Editing a minibinder against a low-complexity protein from Cyanophyceae

The target was a low-complexity protein from Cyanophyceae, with the sequence: MRSTAFTHSITAIASAAIAGSTFTFGNSAQAQNAAHLKALLENRTCQQCELKGIEAEGANLRESFLDGADLRKSSLSGVILAFSTMYYADFRGSDLRNSDLRNTYLINGDLTQANLAGTNARNSRWKYADLTNANLQNANLIDIELVYAKLNGANLSNASLRNASLYGADLTGANLRGADLYRADLSGANVTNVDLSQANLCRAIMPDGSMSMQGCRQF

The starting minibinder was: MLDVSKFTRQEVLQIFMAGLIPVDVFMKVIDYIDSLADPDTPEAKKAEKEFTEETRKFFVEGAEKAQQ

Structure prediction before any mutation:
Amino acid sequence: MRSTAFTHSITAIASAAIAGSTFTFGNSAQAQNAAHLKALLENRTCQQCELKGIEAEGANLRESFLDGADLRKSSLSGVILAFSTMYYADFRGSDLRNSDLRNTYLINGDLTQANLAGTNARNSRWKYADLTNANLQNANLIDIELVYAKLNGANLSNASLRNASLYGADLTGANLRGADLYRADLSGANVTNVDLSQANLCRAIMPDGSMSMQGCRQF
Amino acid sequence: MLDVSKFTRQEVLQIFMAGLIPVDVFMKVIDYIDSLADPDTPEAKKAEKEFTEETRKFFVEGAEKAQQ
Repeated sequence: MRSTAFTHSITAIASAAIAGSTFTFGNSAQAQNAAHLKALLENRTCQQCELKGIEAEGANLRESFLDGADLRKSSLSGVILAFSTMYYADFRGSDLRNSDLRNTYLINGDLTQANLAGTNARNSRWKYADLTNANLQNANLIDIELVYAKLNGANLSNASLRNASLYGADLTGANLRGADLYRADLSGANVTNVDLSQANLCRAIMPDGSMSMQGCRQF
Repeated sequence: MLDVSKFTRQEVLQIFMAGLIPVDVFMKVIDYIDSLADPDTPEAKKAEKEFTEETRKFFVEGAEKAQQ
């Protein structure tokens, strides 16, 4: 397999613009982070990269290999990551509002306190992901696999979770007001302190394995 | 004869990026490879069922072209 490493160093602080996007480091930018960002932009491969605090709003990063990447506290609103693998990636506290995360693998990813409002994660595989206190308001989570995911205190208000698998997920204290869980699978999920009365649970499989008809008349 | 279980996720992604397999084959192959580590879960059983001989053949053809 060909090497994707750069042969030249870049300066300690770098900015890049691609396809109408601006890429800058935050207040903690390093020469190594600039090299990692350049590698990602040129080769879409940045395994175990140090990308904390990058500013890559609207960047086209589809089909990237980002397993183990550190993207904590990054500004990624509107980023396109569709079809990427991001196993064990760290997005803690990052801004991913209105991003395109369709068909992604974020198994064991850390999205704790991330802002995912309006994000499209349709048909993604986020098994074991940590979404504790994440904002998923208005997110498109149709056909997502959140098997054993941690959604403790997550804001899922008005999210679409149609056909989603939440098998064994921990939803303790999550906000599901207005969420659409049509045919979602909540088998074995923990719904402690969750108000389900204002969610569409038509044909959802409930934590005890029974089928709900709640919401079938309204939705 | 290429053994699909020996491919890394990065290698499968690279074959997909080269346009040698369609997206549905890409997702089914990745789901299958992941299922081998944890075969008794509902998602692993789904991945095994969806990884048909047709899918295997399609992927193997793409992988062989990538090695040329």

All structures and outcomes described here were computed, and none came from a binding measurement.

The first mutant changed isoleucine 30 to leucine in the binder's second helix, and predicted affinity increased. The starting design had no reliable placement on the target, whereas the mutant settled with Leu30 against target Tyr105. Leucine branches farther from the backbone than isoleucine, which may have suited both the helix and the aromatic ring. This mutant became the running best.

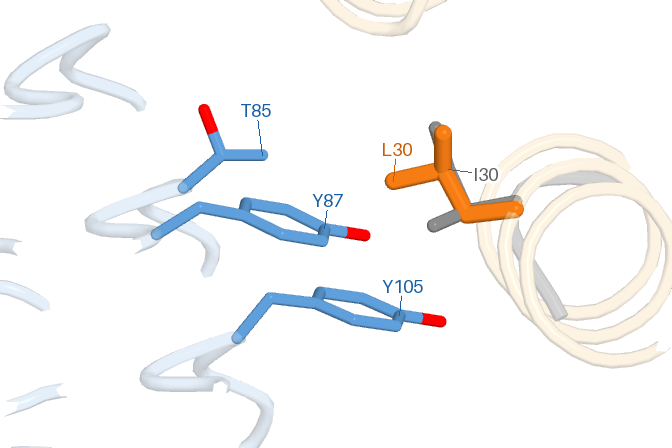
Isoleucine 30 to leucine, with the old side chain gray, the new one orange, and target Thr85, Tyr87 and Tyr105 blue. Dashes in these pictures mark polar contacts in a single prediction; some don't hold up in repeat predictions, and the text doesn't count them.

Changing aspartate 31 to proline and aspartate 34 to isoleucine, both in helix 2, made predicted binding much weaker. Asp31 had formed a hydrogen bond to target Tyr105 and a salt bridge with target Arg125, while Asp34 had hydrogen-bonded to target Tyr87. The mutant could not be placed reliably. Neither new side chain could make those bonds, and proline may also have distorted the helix.

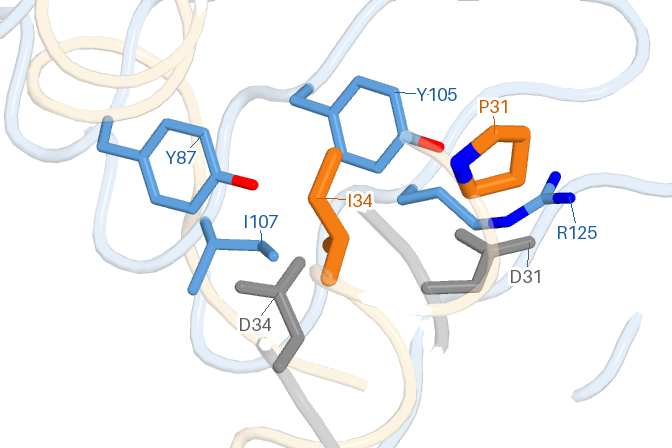
Aspartate 31 to proline and aspartate 34 to isoleucine, overlaid on the earlier pose near target Tyr87, Tyr105 and Arg125.

The edit of arginine 9 to lysine, in helix 1, was strongly disfavored by the calculation. Arg9 had rested against target Tyr87, and with lysine no convincing complex emerged. Since the charge was preserved, arginine's flat guanidinium group may have been what mattered.

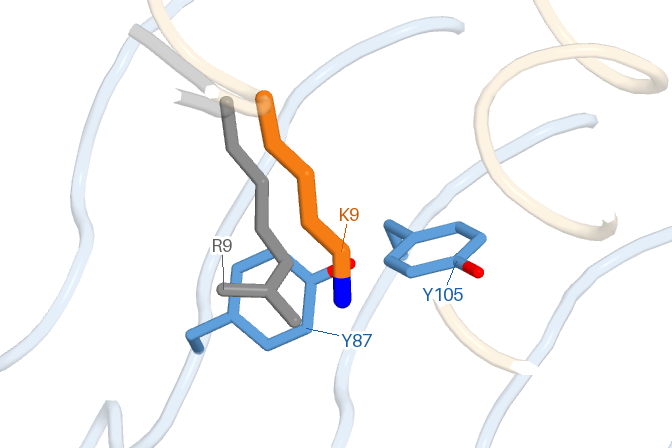
Arginine 9 to lysine, beside target Tyr87 and Tyr105.

A mutant changing only aspartate 34 to phenylalanine came out far behind in the prediction. Its position on the target was uncertain. An aromatic ring apparently could not replace the small carboxylate that had touched target Tyr87 and hydrogen-bonded to it.

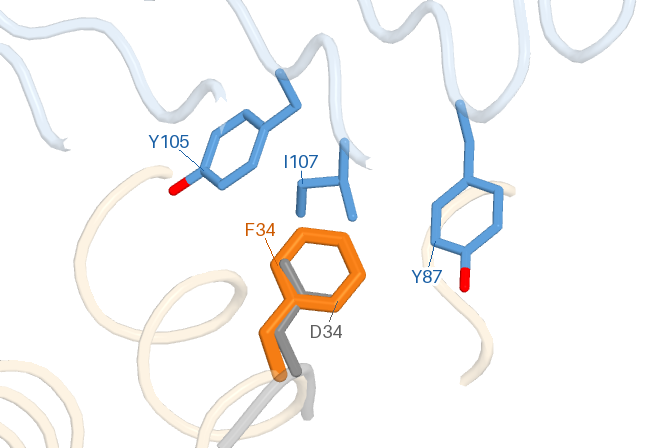
Aspartate 34 to phenylalanine, with target Tyr87, Tyr105 and Ile107.

With phenylalanine 16 changed to glycine in helix 1, predicted affinity decreased sharply. Phe16 had lain against target Glu63, and the mutant had no dependable binding arrangement. Glycine removed that packing surface and probably loosened the helix too.

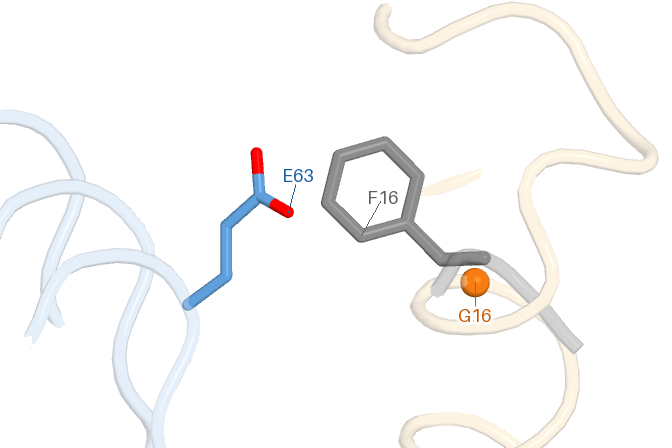
Phenylalanine 16 to glycine, overlaid on the earlier pose beside target Glu63.

Editing leucine 30 to arginine had a large negative predicted effect. The model no longer defined where the binder sat, suggesting that a long, charged side chain was a poor substitute for leucine's nonpolar contact with target Tyr105.

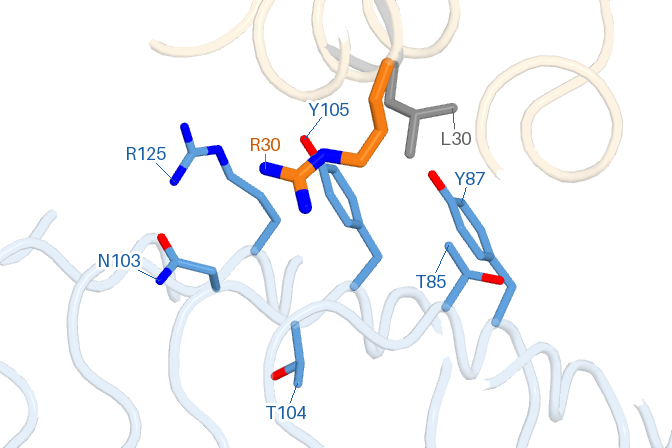
Leucine 30 to arginine, overlaid on the earlier pose near target Tyr87, Tyr105 and Arg125.

The calculation heavily disfavored threonine 41 to phenylalanine, in the loop before helix 3. Thr41 had only grazed target Lys127, Val147 and Tyr148, yet the mutant lacked a reliable placement. Those faint contacts did not explain so large a loss.

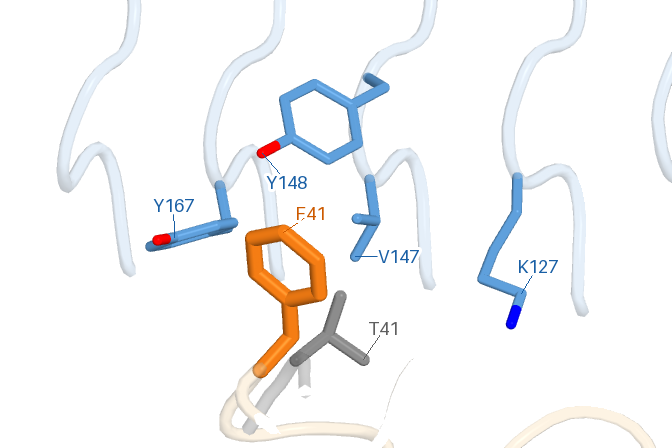
Threonine 41 to phenylalanine, among target Lys127, Val147, Tyr148 and Tyr167.

Combining leucine 30 to arginine with aspartate 34 to asparagine left predicted binding far weaker. The original residues had engaged target Tyr105 and Tyr87, respectively, and the mutant gave no trustworthy complex. Because Arg30 alone had already been costly, the result said little about asparagine.

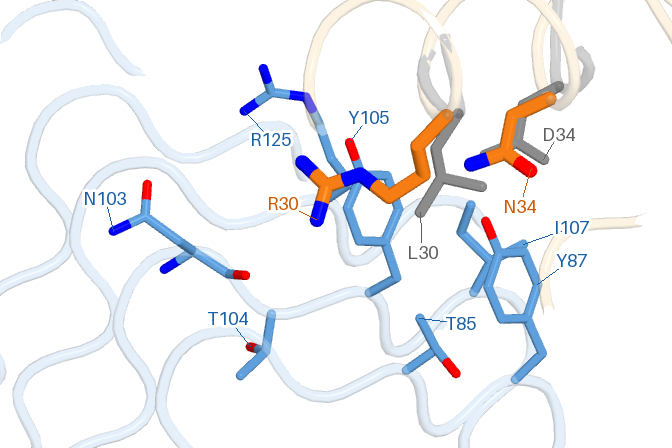
Leucine 30 to arginine and aspartate 34 to asparagine, overlaid on the earlier pose near target Tyr87 and Tyr105.

The mutant pairing arginine 9 to tyrosine with glutamine 10 to glutamate fell far behind in the prediction. Arg9 had contacted target Tyr87, and Gln10 target Phe65, but the new residues could not be located with confidence. The pair made helix 1 more negative, possibly a drawback near target Asp67, though neither edit was tested alone.

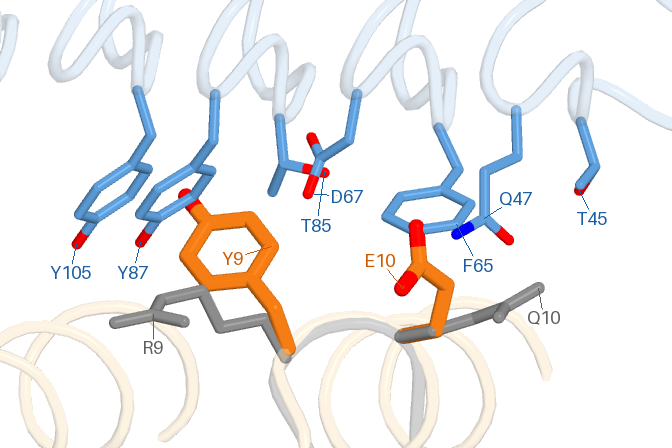
Arginine 9 to tyrosine and glutamine 10 to glutamate, with target Phe65, Asp67 and Tyr87.

Changing methionine 17 to arginine in helix 1 and glutamate 43 to asparagine in helix 3 increased predicted affinity greatly. Met17 had simply leaned on target Arg44. Despite the nearby positive charge, Arg17 kept that contact, touched target Glu63, and hydrogen-bonded to target Thr45 and the backbone of target Asn43, Arg44 and Glu63.

In helix 3, the binder's own Asn43 retained glutamate's hydrogen bond to target Ser165 and its packing against target Glu145 and Val147. It also added a hydrogen bond to Glu145 and removed a negative charge near target Asp185. Binder Asp38 meanwhile shifted its packing from target Lys127 to Tyr128. New hydrogen bonds and reduced repulsion were both plausible causes, but their shares could not be separated. Both edits joined Leu30 in the running best.

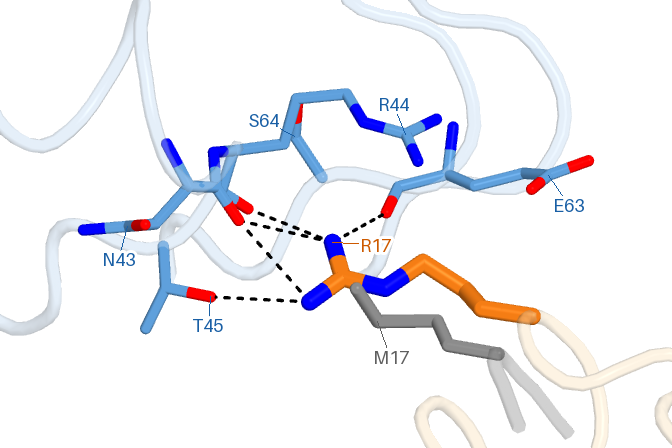
Methionine 17 to arginine, with target Asn43, Arg44, Thr45 and Glu63.

The predicted effect of aspartate 38 to leucine in the loop, together with proline 42 to alanine in helix 3, was negative. Leu38 still touched target Tyr128 but lacked aspartate's hydrogen bond to it and the salt bridge with target Lys127. Ala42 gave up proline's contact with target Tyr167. Nearby, binder Thr41 lost contact with target Val147, and binder Asn43 lost its bond to target Ser165. Either edit could have been responsible.

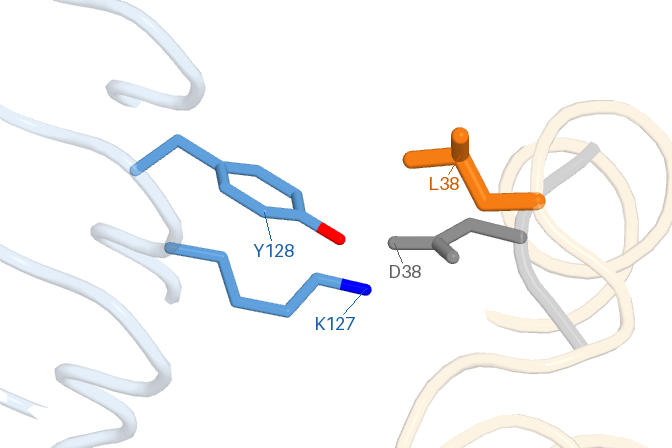
Aspartate 38 to leucine, beside target Lys127 and Tyr128.

Predicted binding was weaker when leucine 13 to histidine, in helix 1, accompanied aspartate 38 to histidine. His13 kept leucine's contacts with target Glu63 and Phe65, reached target Ser84 and Thr85, and hydrogen-bonded to the backbone of target Phe83. However, His38 merely rested on target Tyr128, and binder Arg17 lost its bond to the target's Glu63 backbone. The missing polar interactions, including the salt bridge, apparently outweighed the added contacts.

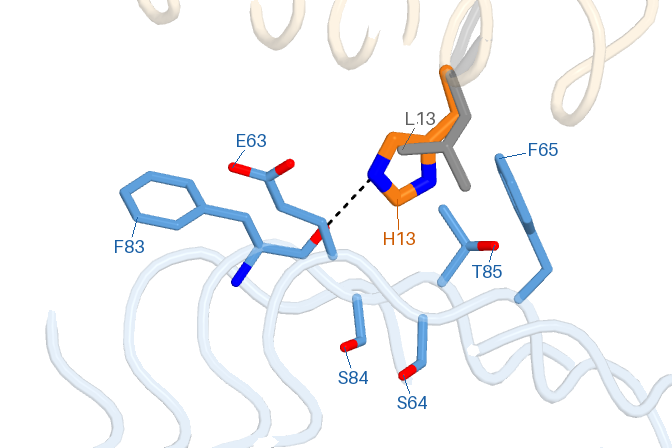
Leucine 13 to histidine, with the old binder overlaid on the new pose near target Glu63, Phe65 and Phe83.

Pairing leucine 13 to histidine with threonine 41 to leucine left predicted affinity about the same, and the running best stood. His13 touched target Glu63 and Phe65 and bonded to the Glu63 backbone, which binder Arg17 released. Leu41 stayed on target Tyr148 and exchanged target Val147 for Tyr167. Binder Asp38 lost its packing on target Tyr128, and binder Asn43 its bond to target Glu145. Gains and losses may have balanced, which pointed to His38 as the likelier liability in the previous mutant.

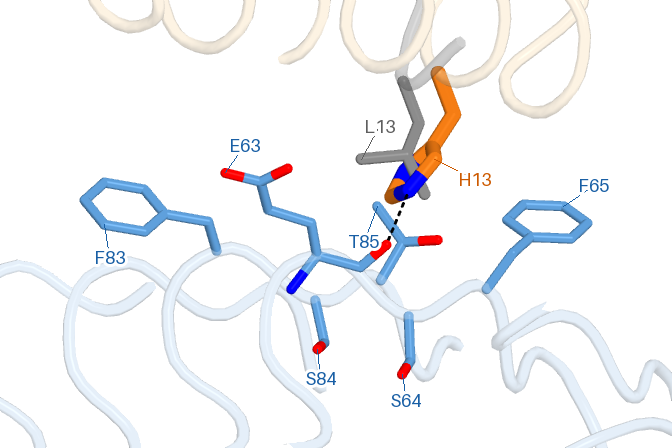
Leucine 13 to histidine, with target Glu63, Ser64, Phe65 and Phe83.

The edit of valine 23 to glutamine, in helix 2, came out ahead in the prediction. Both residues lay against target Phe83, but now binder Phe26 met that ring as well. Glutamine, longer and better suited to a helix, may have let this stretch settle more snugly. Gln23 was carried into the running best.

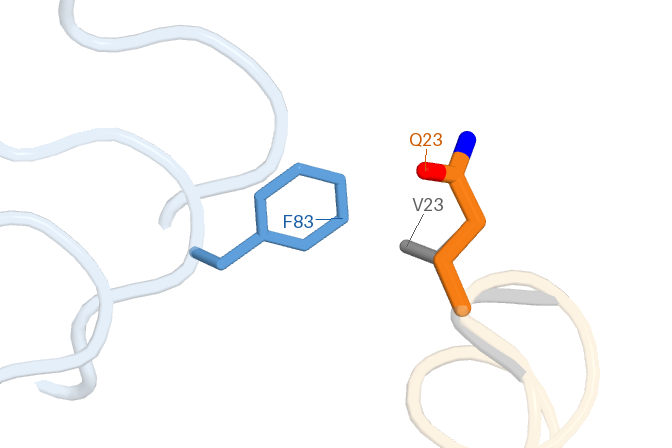
Valine 23 to glutamine, with the old binder overlaid on the new pose beside target Phe83.

Changing leucine 13 to glutamate along with aspartate 38 to histidine decreased predicted affinity steeply. Leu13 had covered target Glu63, Ser64 and Phe65. Glu13 kept Phe65 and hydrogen-bonded to target Thr85, but brought its charge close to target Asp67. His38 bonded to target Tyr128 without replacing the salt bridge to target Lys127. The binder shifted: its Gln10 left target Phe65, its Phe16 left target Phe83, and its Arg17 touched Phe65 while losing the bond to target Glu63. Repulsion probably compounded the loss of the salt bridge.

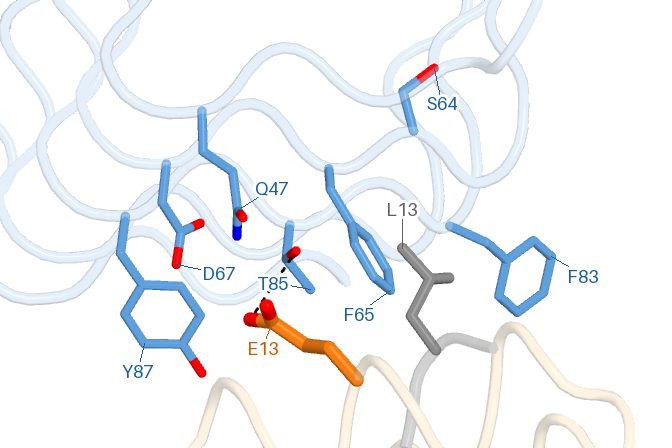
Leucine 13 to glutamate, near target Phe65, Asp67 and Thr85.

A mutant with phenylalanine 26 changed to tryptophan and asparagine 43 to alanine was disfavored by the calculation. In helix 2, Trp26 kept target Phe83 and reached target Tyr105, while binder Met27 gained contact with target Arg125. Ala43, however, only brushed target Glu145 and Val147, with no hydrogen bonds to Glu145 or Ser165, and binder Leu13 parted from target Glu63. The lost bonds were a likely cause, although tryptophan's own effect remained unknown.

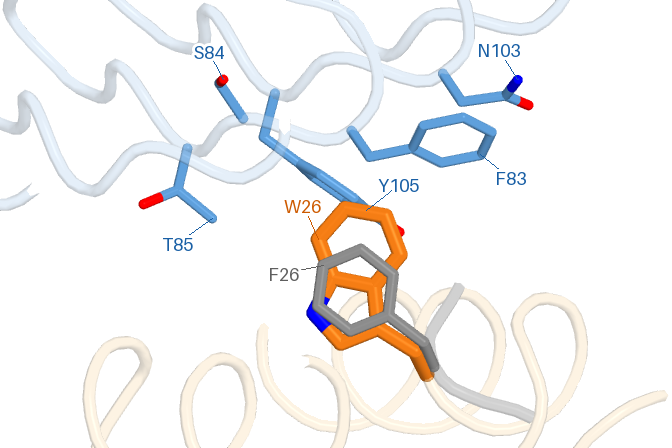
Phenylalanine 26 to tryptophan, with target Phe83, Asn103 and Tyr105.

Editing arginine 9 to histidine made little difference to predicted binding, so arginine was retained. His9 still lay against target Tyr87 and replaced arginine's salt bridge to target Asp67 with a hydrogen bond, while binder Arg17 stopped packing against target Arg44. Histidine shares with arginine a flat, hydrogen-bonding group that lysine lacks, which might explain the tolerance, though lysine was tried in an earlier design.

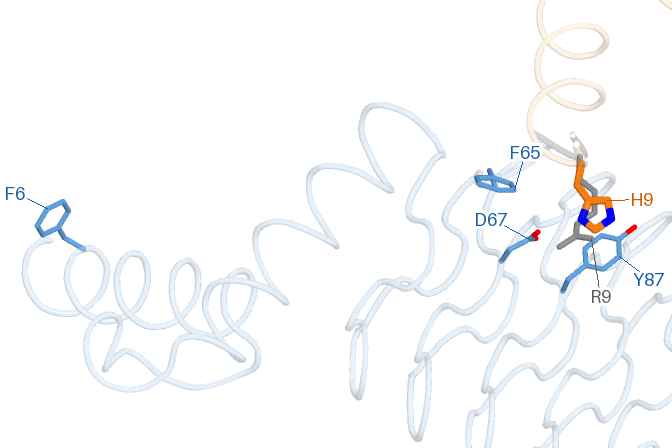
Arginine 9 to histidine, beside target Phe65, Asp67 and Tyr87.

The best design overall carried Arg17, Gln23, Leu30 and Asn43. It came out far ahead of the start in the prediction, with a confidently modelled interface, and its sequence was: MLDVSKFTRQEVLQIFRAGLIPQDVFMKVLDYIDSLADPDTPNAKKAEKEFTEETRKFFVEGAEKAQQ

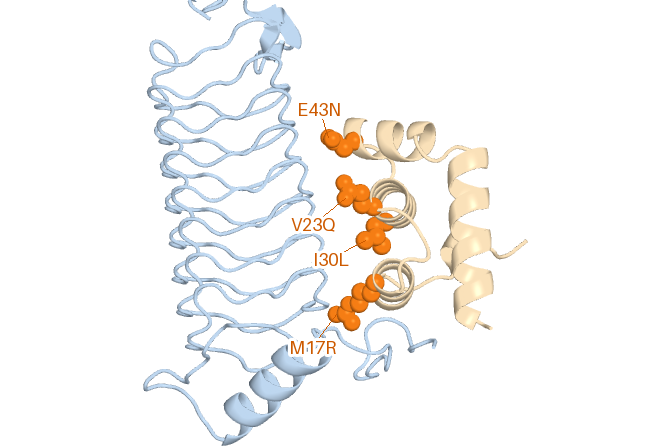
The whole final complex, with the target pale blue, the binder pale orange, and side chains differing from the start as orange spheres.

Along binder helix 1, the predictions favored arginine or histidine at 9 for target Asp67 and Tyr87, and packing side chains at 10, 13 and 16 over target Glu63, Phe65 and Phe83. In helix 2 they favored Gln23 and Phe26 against target Phe83, nonpolar Met27 and Leu30 against target Tyr105, and aspartates at 31 and 34 for target Arg125, Tyr105 and Tyr87. Farther along, binder Asp38 paired with target Lys127 and Tyr128, while binder Thr41 and Pro42 covered target Val147, Tyr148 and Tyr167. Arginine at 17, bonding to the target backbone, and neutral asparagine at 43, bonding to target Glu145 and Ser165, were favored as a pair.

The calculations argued against lysine at binder position 9, glycine at 16, arginine at 30 and phenylalanine at 34 or 41. Less directly, the combined edits argued against proline within helix 2, acidic side chains near target Asp67 or Asp185, and giving up the polar bonds at 31, 38 or 43.